The target, a methylated-DNA-[protein]-cysteine S-methyltransferase DNA binding domain-containing protein from Actinomycetota: MKRAPTSSVGLAVRAGRRTGPTPYARAVLDVVDRIPPGRVLTYGDVAELMGRGSPRTVGAVLSEHGREVPWQRVVQASGRPAEPYLREALVLLVEEGCPVQGERVDLAAARWDGQDSTGGR

The starting binder, a nanobody: QVQLQESGGGLVQAGGSLRLSCAASGNSIRRYILGWYRQAPGKERELVASISIDRSTDYADSVKGRFTISRDNAKNTVYLQMNSLKPEDTAVYYCAAFSPPRSPGGKYGPDDYDYWGQGTQVTVSS

Predicted complex (target, then binder):
């Protein structure tokens, strides 16, 4: 299938010809890259931590630019990784020691508080 | 930004075996879906085998039972074991990778992969 995913951001695909991420996209990627192994955030948590954006725009950034960050550590509000890579994300999360029950991360146990606990090393 | 380098190609007699390796650098392959493609002169590039993050595999019908794809995330390498080689397996073999979370849209053709190696020649003589 040659069809791109449908999203409100998808209509600006040709504008995405810029070689680098926008300042907003860079901020999303920086937050995601800091999530420790074994921890997660929801898409909404990322936006809330940044003080701007939305779950939808965070998801769009990861779809466009997320190849080099631990994209698997961002999950839906239910704790479920997003399709179509749910099983792939779960394999990576379990490998990292993230508490998973069925197809969901146990958010009560795994949610990152946003603090860089290793920043003093 | 992963860079891929194939090795292990060469000349082999029909019925023989070769093992292709694809060494990755610049990033870990553990978050990538990986594949081998091949292209014979005058033909379109075709999928030979793919292996996902969960290690599920897919093979072209022409190679099932003879070829095995595998990945070693610790060595950052993907392999193609090719047994019972036939003259029609003669081609340039390419290693390719793409990273979720990109939407898949179903099975991908060669244009959907983000990263490609330079290719390695496999020639099977009768």
């Amino acid at each position: 299938m040659k069809r791109a995913p449908t999203s409100s951001v998808g209509l600006a695909v040709r504008a995405g010809r810029r070689t680098g991420p926008t300042p907003y996209a860079r901020a999303v990627l920086d937050v995601v890259d800091r999530i420790p192994p074994g921890r997660v955030l929801t898409y909404g948590d990322v936006a809330e931590l940044m003080g701007r954006g939305s779950p939808r725009t965070v998801g769009a950034v990861l779809s466009e630019h997320g190849r080099e960050v631990p994209w698997q550590r961002v999950v839906q509000a239910s704790g479920r990784p997003a399709e179509p890579y749910l099983r792939e994300a779960l394999v990576l999360l379990v490998e990292e020691g993230c508490p998973v029950q069925g197809e969901r991360v146990d958010l009560a146990a795994a949610r990152w508080d946003g603090q860089d606990s290793t920043g003093g090393r | 930004q992963v860079q891929l380098q194939e090795s292990g190609g060469g000349l082999v007699q029909a019925g023989g075996s070769l093992r292709l390796s694809c060494a990755a650098s610049g990033n870990s392959i553990r978050r990538y879906i990986l594949g081998w493609y091949r292209q014979a002169p005058g033909k379109e590039r075709e999928l030979v085998a793919s292996i996902s993050i969960d290690r599920s595999t897919d093979y072209a019908d022409s190679v099932k039972g003879r070829f095995t794809i595998s990945r070693d995330n610790a060595k950052n390498t993907v392999y193609l074991q090719m047994n019972s080689l036939k003259p029609e397996d003669t081609a340039v073999y390419y290693c390719a990778a793409f990273s979720p979370p990109r939407s898949p849209g179903g099975k991908y053709g060669p244009d959907d992969y983000d990263y490609w190696g330079q290719g390695t020649q496999v020639t099977v003589s009768s």

The site combines a target loop, G66 to P70, with the aromatic residues W71 and Y85 and a helix bearing E88, V91, L92, E95 and E96. The binder's CDR1 reaches both loop and helix, CDR2 sits around target E88, and CDR3 lies against the loop and the aromatic rings. Numbering is sequential along each chain and follows no antibody scheme. All structures and binding outcomes here are computer predictions, not measurements.

## R30Y

Binder R30, in CDR1, forms salt bridges with target E95 and E96. The R30Y variant is predicted to bind more weakly than the starting design, which remains the running best. The model cannot place it reliably. A likely reason is that neutral tyrosine cannot replace arginine's attraction to the glutamates.

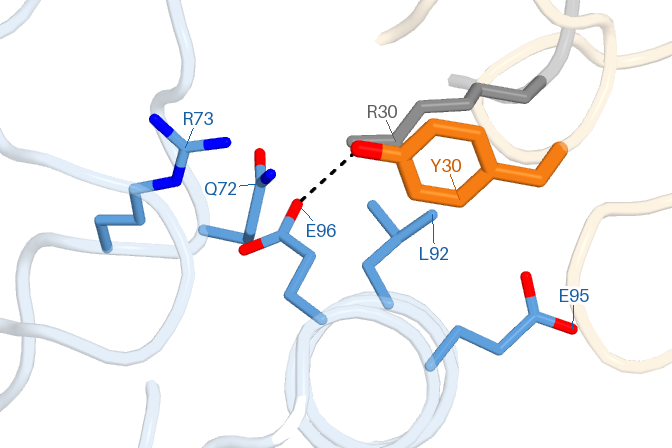
R30Y beside target L92, E95 and E96, with the old side chain in gray, the new one in orange and target residues in blue. Only one of the repeated predictions is pictured each time, with dashes for its possible hydrogen bonds; the text follows the consensus of the predictions, so the two can differ.

## P100F

In CDR3, binder P100 rests against target W71 and Y85, and its backbone hydrogen-bonds to W71. Compared with the running best, the binder carrying P100F shows essentially no change in predicted affinity and is not kept. In a shifted pose, F100 touches target S63, R67 and W71 but gives up Y85 and the hydrogen bond. The gains and losses may cancel.

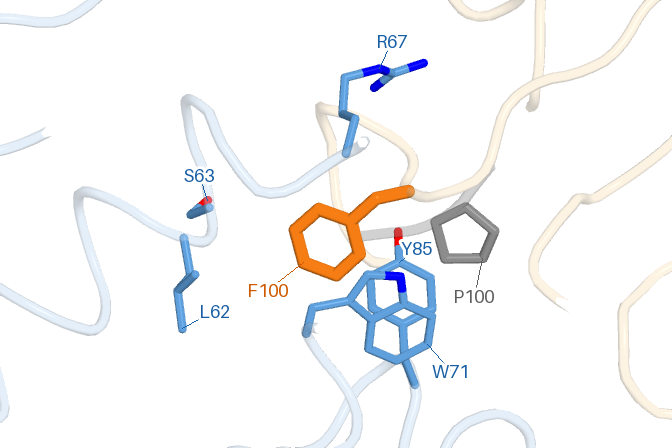
P100F with target S63, R67, W71 and Y85.

## R30I+S99K

Binder R30 pairs with target E95 and E96, while S99 in CDR3 touches target R67 and hydrogen-bonds to its backbone. Per the model, R30I+S99K probably impairs recognition severely, and the pair is dropped. No dependable pose emerges. Isoleucine cannot form salt bridges, and lysine would bring positive charge near target R67, so either substitution could be responsible.

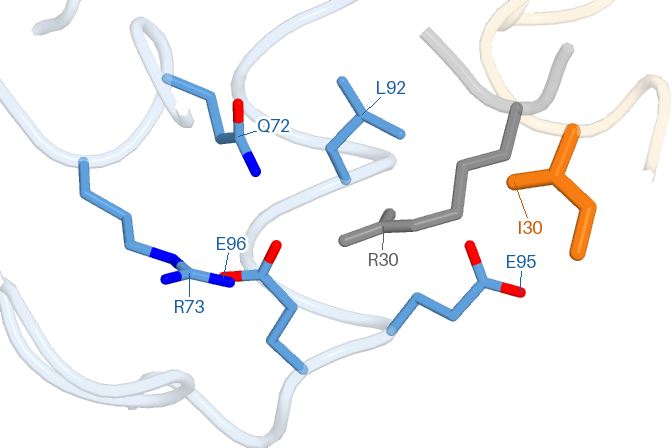
R30I with target L92, E95 and E96.

## S103I

Binder S103, in CDR3, only grazes target S63. The S103I variant shows about the same predicted binding and is not carried forward. The binder moves and I103 meets target P84, but binder N27 loses its hydrogen bond to target E68, and binder R31 and I53 leave target W71. The added nonpolar contact seems only to offset these losses.

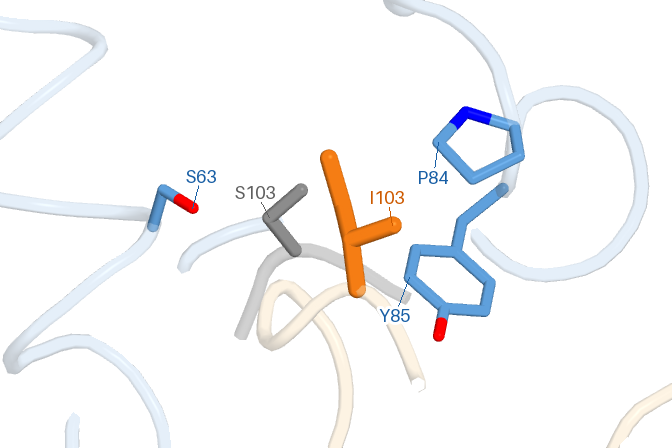
S103I with target S63, P84 and Y85, the old binder overlaid on the new pose.

## P101F+R102D

In CDR3, binder P101 nestles against target L62, G66 and W71. Its neighbour R102 lies near the similarly charged target R67 and makes a backbone hydrogen bond to target Y85. Modelled binding of P101F+R102D is far weaker than that of the running best, and the pair is discarded. Its pose is uncertain. Phenylalanine may be too bulky for the proline's niche, but this variant cannot separate that from the charge reversal.

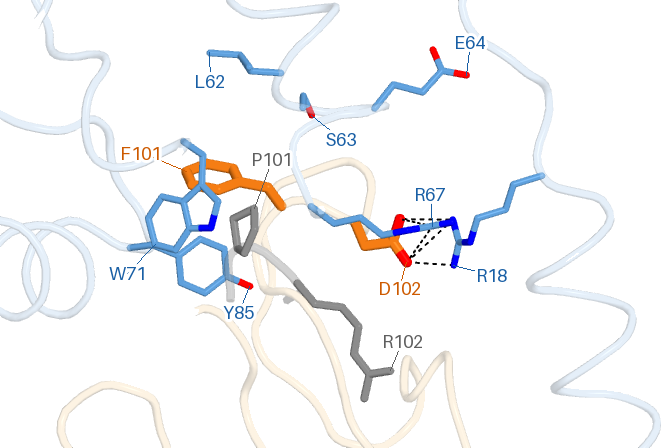
P101F+R102D with target L62, E64, R67, W71 and Y85.

## Y108V

Binder Y108, in CDR3, has no consistent contact with the target. Against the running best, Y108V shows a gain in predicted affinity and is carried forward. V108 just brushes target Y85. As the pose shifts, binder N27 and Y32 lose their hydrogen bonds to target E68, and binder R31 leaves target W71. These contacts do not explain the gain, though a smaller side chain might let CDR3 settle differently.

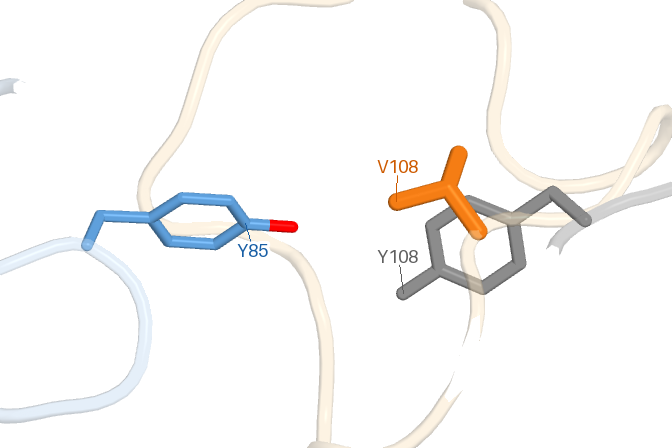
Y108V with target Y85.

## P100I

Binder P100 still lies against target W71 and Y85, with its backbone bonded to W71. The model indicates that P100I probably impairs recognition greatly, so proline stays. The variant has no reliable pose. Proline restricts the backbone, and a branched replacement may disturb the shape of CDR3 in this sequence background.

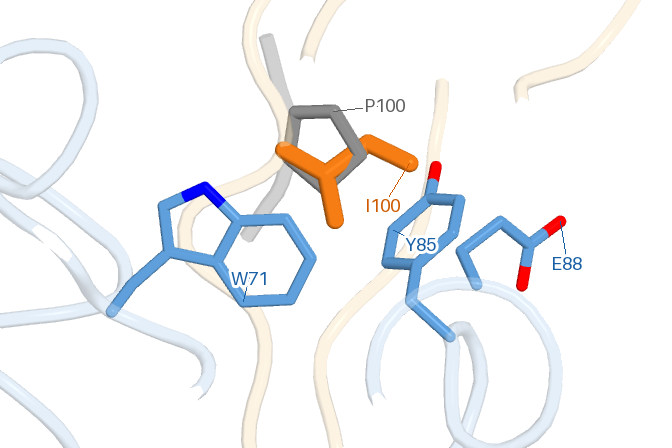
P100I with target W71, Y85 and E88, the variant overlaid on the earlier design's pose.

## D114Y

Binder D114, late in CDR3, touches target R67 and forms a salt bridge with it. The D114Y variant shows poorer predicted binding and is set aside. Y114 meets target P5 instead, and in the altered pose binder S99 loses its hydrogen bond to target R67 while binder P101 leaves target L62 and W71. The charge pair probably helps hold CDR3 against the target loop.

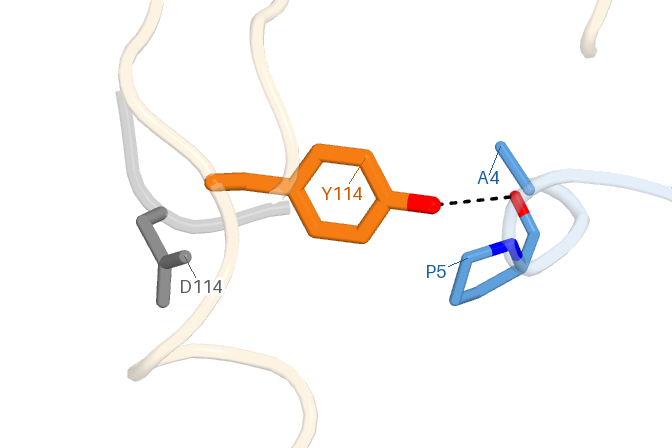
D114Y with target A4 and P5, the old binder overlaid on the new pose.

## R102H

Binder R102 now leans on target S63 and remains near the positive target R67. Computed binding of R102H is on par with that of the running best, which is retained. The pose shifts, H102 makes a backbone hydrogen bond to target Y85, and binder S99 loses its bond to the backbone of target R67. Any relief from charge repulsion appears small or offset.

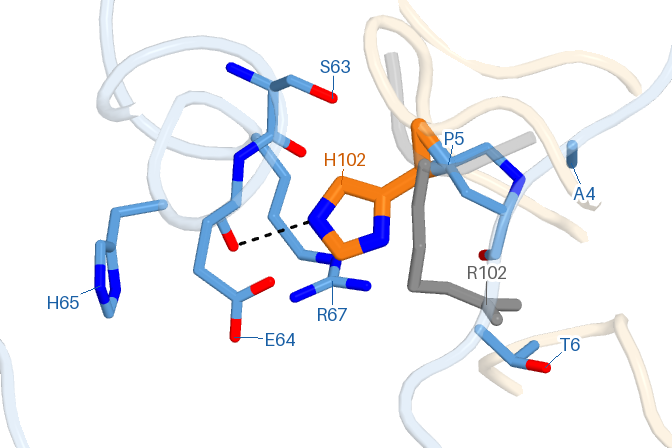
R102H with target S63, E64 and R67, the old binder overlaid on the new pose.

## S99M+G105V

Binder S99 touches target R67 and hydrogen-bonds to its backbone, and G105, also in CDR3, skims target P84. Relative to the running best, S99M+G105V loses predicted affinity and is not kept. M99 still touches target R67 but has no hydroxyl for the hydrogen bond, and V105 finds no lasting partner. The binder also moves, breaking the salt bridge from its R30 to target E96. Either substitution could drive the loss.

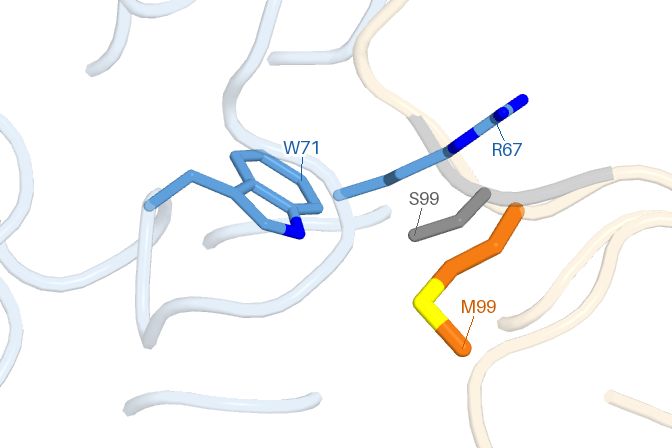
S99M with target R67 and W71.

## R30F+S56Y

Binder R30 forms salt bridges with target E95 and E96, whereas S56 in CDR2 scarcely reaches target R87. Per the model, R30F+S56Y probably does major harm to recognition, and it is dropped. No trustworthy pose results. S56Y may contribute, but the outcome fits the earlier R30 replacements, which also remove a positive charge facing the acidic helix.

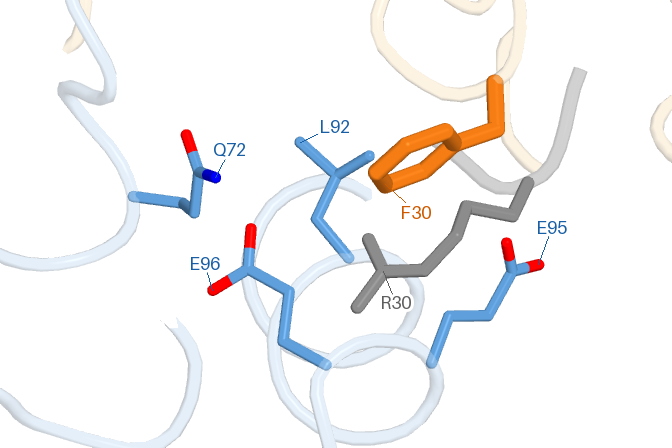
R30F with target L92, E95 and E96.

## R102D

Binder R102, which contacts target S63 near R67, now changes to aspartate on its own. The R102D variant shows much poorer predicted binding and is discarded. The model finds no convincing placement, although an acid might seem to suit target R67. Repulsion from nearby target E64 is one possible cause, consistent with the tolerance of largely neutral histidine. The earlier loss with P101F+R102D therefore need not come from P101F.

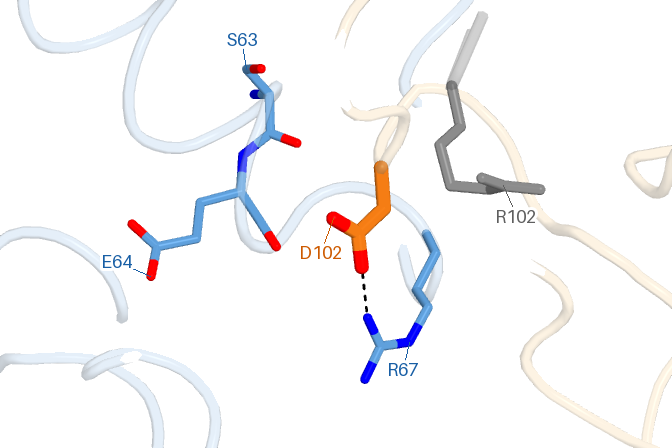
R102D with target S63, E64 and R67.

## P100V

Binder P100 contacts the rings of target W71 and Y85 and bonds to W71 through its backbone. Predicted binding of P100V is far weaker than that of the running best, so proline is retained. V100 preserves those contacts, but binder F98 leaves target Y85, binder P101 leaves target L62, and binder S99 loses its hydrogen bond to target R67. The cost seems to fall on the neighbours, perhaps through a change in loop shape.

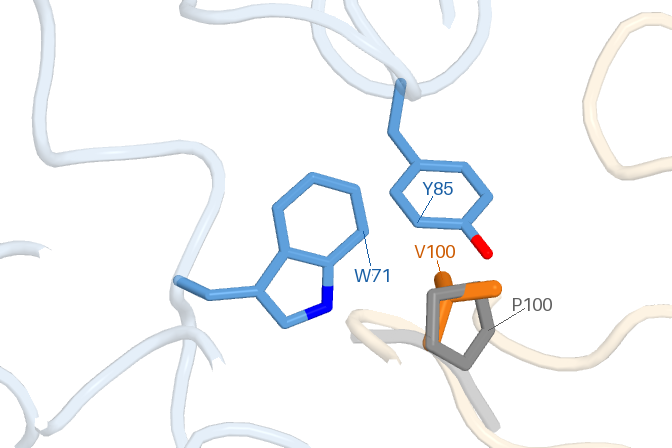
P100V with target W71 and Y85, the old binder overlaid on the new pose.

## S52N

Binder S52, in CDR2, hydrogen-bonds to target E88. The binder carrying S52N gains predicted affinity and becomes the running best, with Y108V retained. N52 keeps the hydrogen bond and also lies snugly against E88, while binder D54 no longer sits close to that like charge. Hydrogen bonds return between binder N27 and target E68, and between the binder's R102 backbone and target Y85. The longer amide probably fits the glutamate better than serine does.

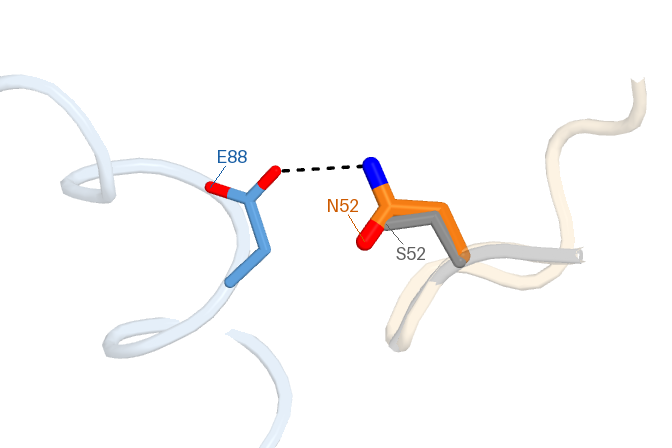
S52N with target E88, the old binder overlaid on the new pose.

## P100I+D111N

Binder P100 sits against target W71 and Y85, while D111, further along CDR3, has no stable target partner. According to the model, P100I+D111N probably enhances recognition, and both substitutions join the running best. In a shifted pose, I100 keeps the ring contacts and the backbone bond to target W71 and extends to target E88. Binder N111 meets target R18.

P100I alone is strongly unfavorable in the earlier background, so its effect appears to depend on context. D111N, the previously added S52N or both may accommodate it, and neither new substitution can take sole credit.

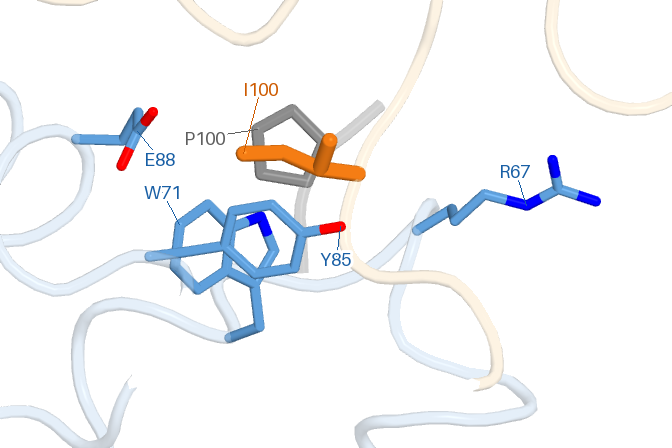
P100I with target R67, W71, Y85 and E88.

## S99Q

Binder S99 now touches target R67 without a hydrogen bond. The S99Q variant shows poorer modelled binding and is not adopted. Q99 keeps that contact and adds hydrogen bonds to target E68 and the R67 backbone, so the contacts do not account for the loss. The pose shifts, which may mean that the longer side chain fits only at some cost.

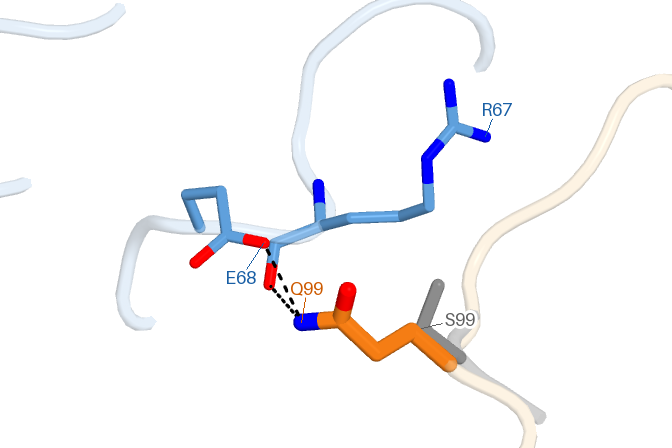
S99Q with target R67 and E68.

## I100V+G109K

Binder I100 contacts target W71, Y85 and E88, while G109 in CDR3 makes no persistent contact. Binding of I100V+G109K is predicted to be weaker than that of the running best, and the pair is left out. The shorter V100 keeps the aromatic contacts but not E88, and K109 gains no steady partner. With the shift in pose, binder R30 loses a hydrogen bond to the backbone of target L92. Reduced reach at position 100 is a plausible cause, though G109K cannot be excluded.

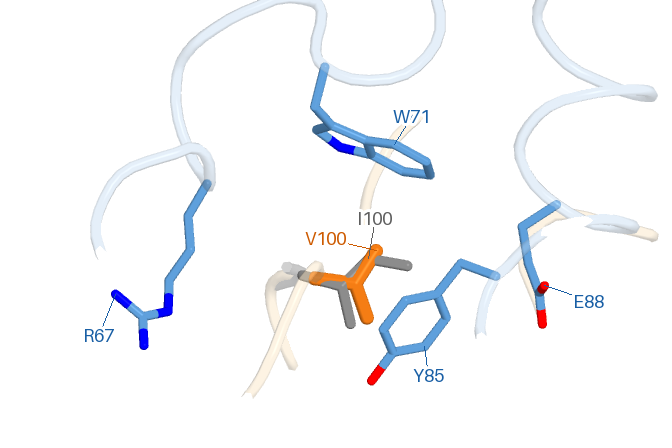
I100V with target W71, Y85 and E88.

## D54H

Binder D54, in CDR2, forms a salt bridge with target R87 while lying near the negative target E88. Compared with the running best, D54H shows a large loss of predicted affinity and is discarded. Its pose cannot be assigned with confidence. The attraction to R87 probably matters more than the repulsion from E88.

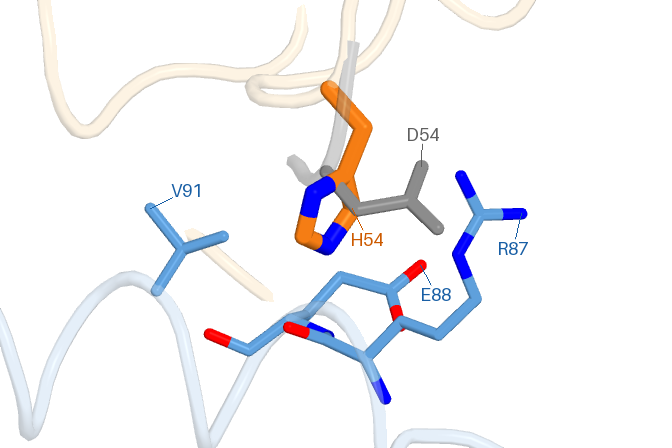
D54H with target R87, E88 and V91.

## The resulting design

The overall best carries S52N+P100I+Y108V+D111N: QVQLQESGGGLVQAGGSLRLSCAASGNSIRRYILGWYRQAPGKERELVASINIDRSTDYADSVKGRFTISRDNAKNTVYLQMNSLKPEDTAVYYCAAFSIPRSPGGKVGPNDYDYWGQGTQVTVSS

It is predicted to bind far better than the starting design, with moderate confidence in the modelled interface.

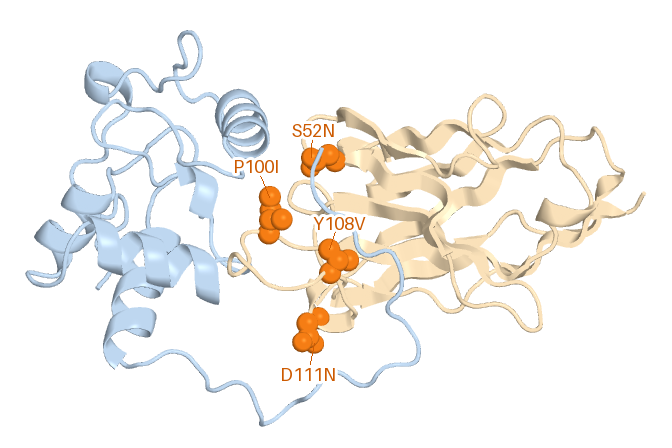
The whole final complex, with the target in pale blue, the binder in pale orange and side chains that differ from the start as orange spheres.

Along the target helix, the predictions favor complementary charges: arginine at binder position 30 for target E95 and E96, and aspartate at 54 for target R87. They prefer asparagine to serine at binder position 52, facing target E88. Binder R31 and I53 cover target L92, though neither is varied.

In the binder's CDR3, the predictions favor a small serine at 99 beside target R67, and nonpolar side chains at 100 and 101 against target W71 and Y85. Proline serves at both, while isoleucine at 100 is favored only in the design that also has N52 and N111. Valine is preferred to tyrosine at 108 despite little direct contact, and aspartate to tyrosine at 114.

The binder changes to avoid, on these predictions, are removing the charge at 30 or 54, placing aspartate at 102, lengthening the side chain at 99 and using valine at 100.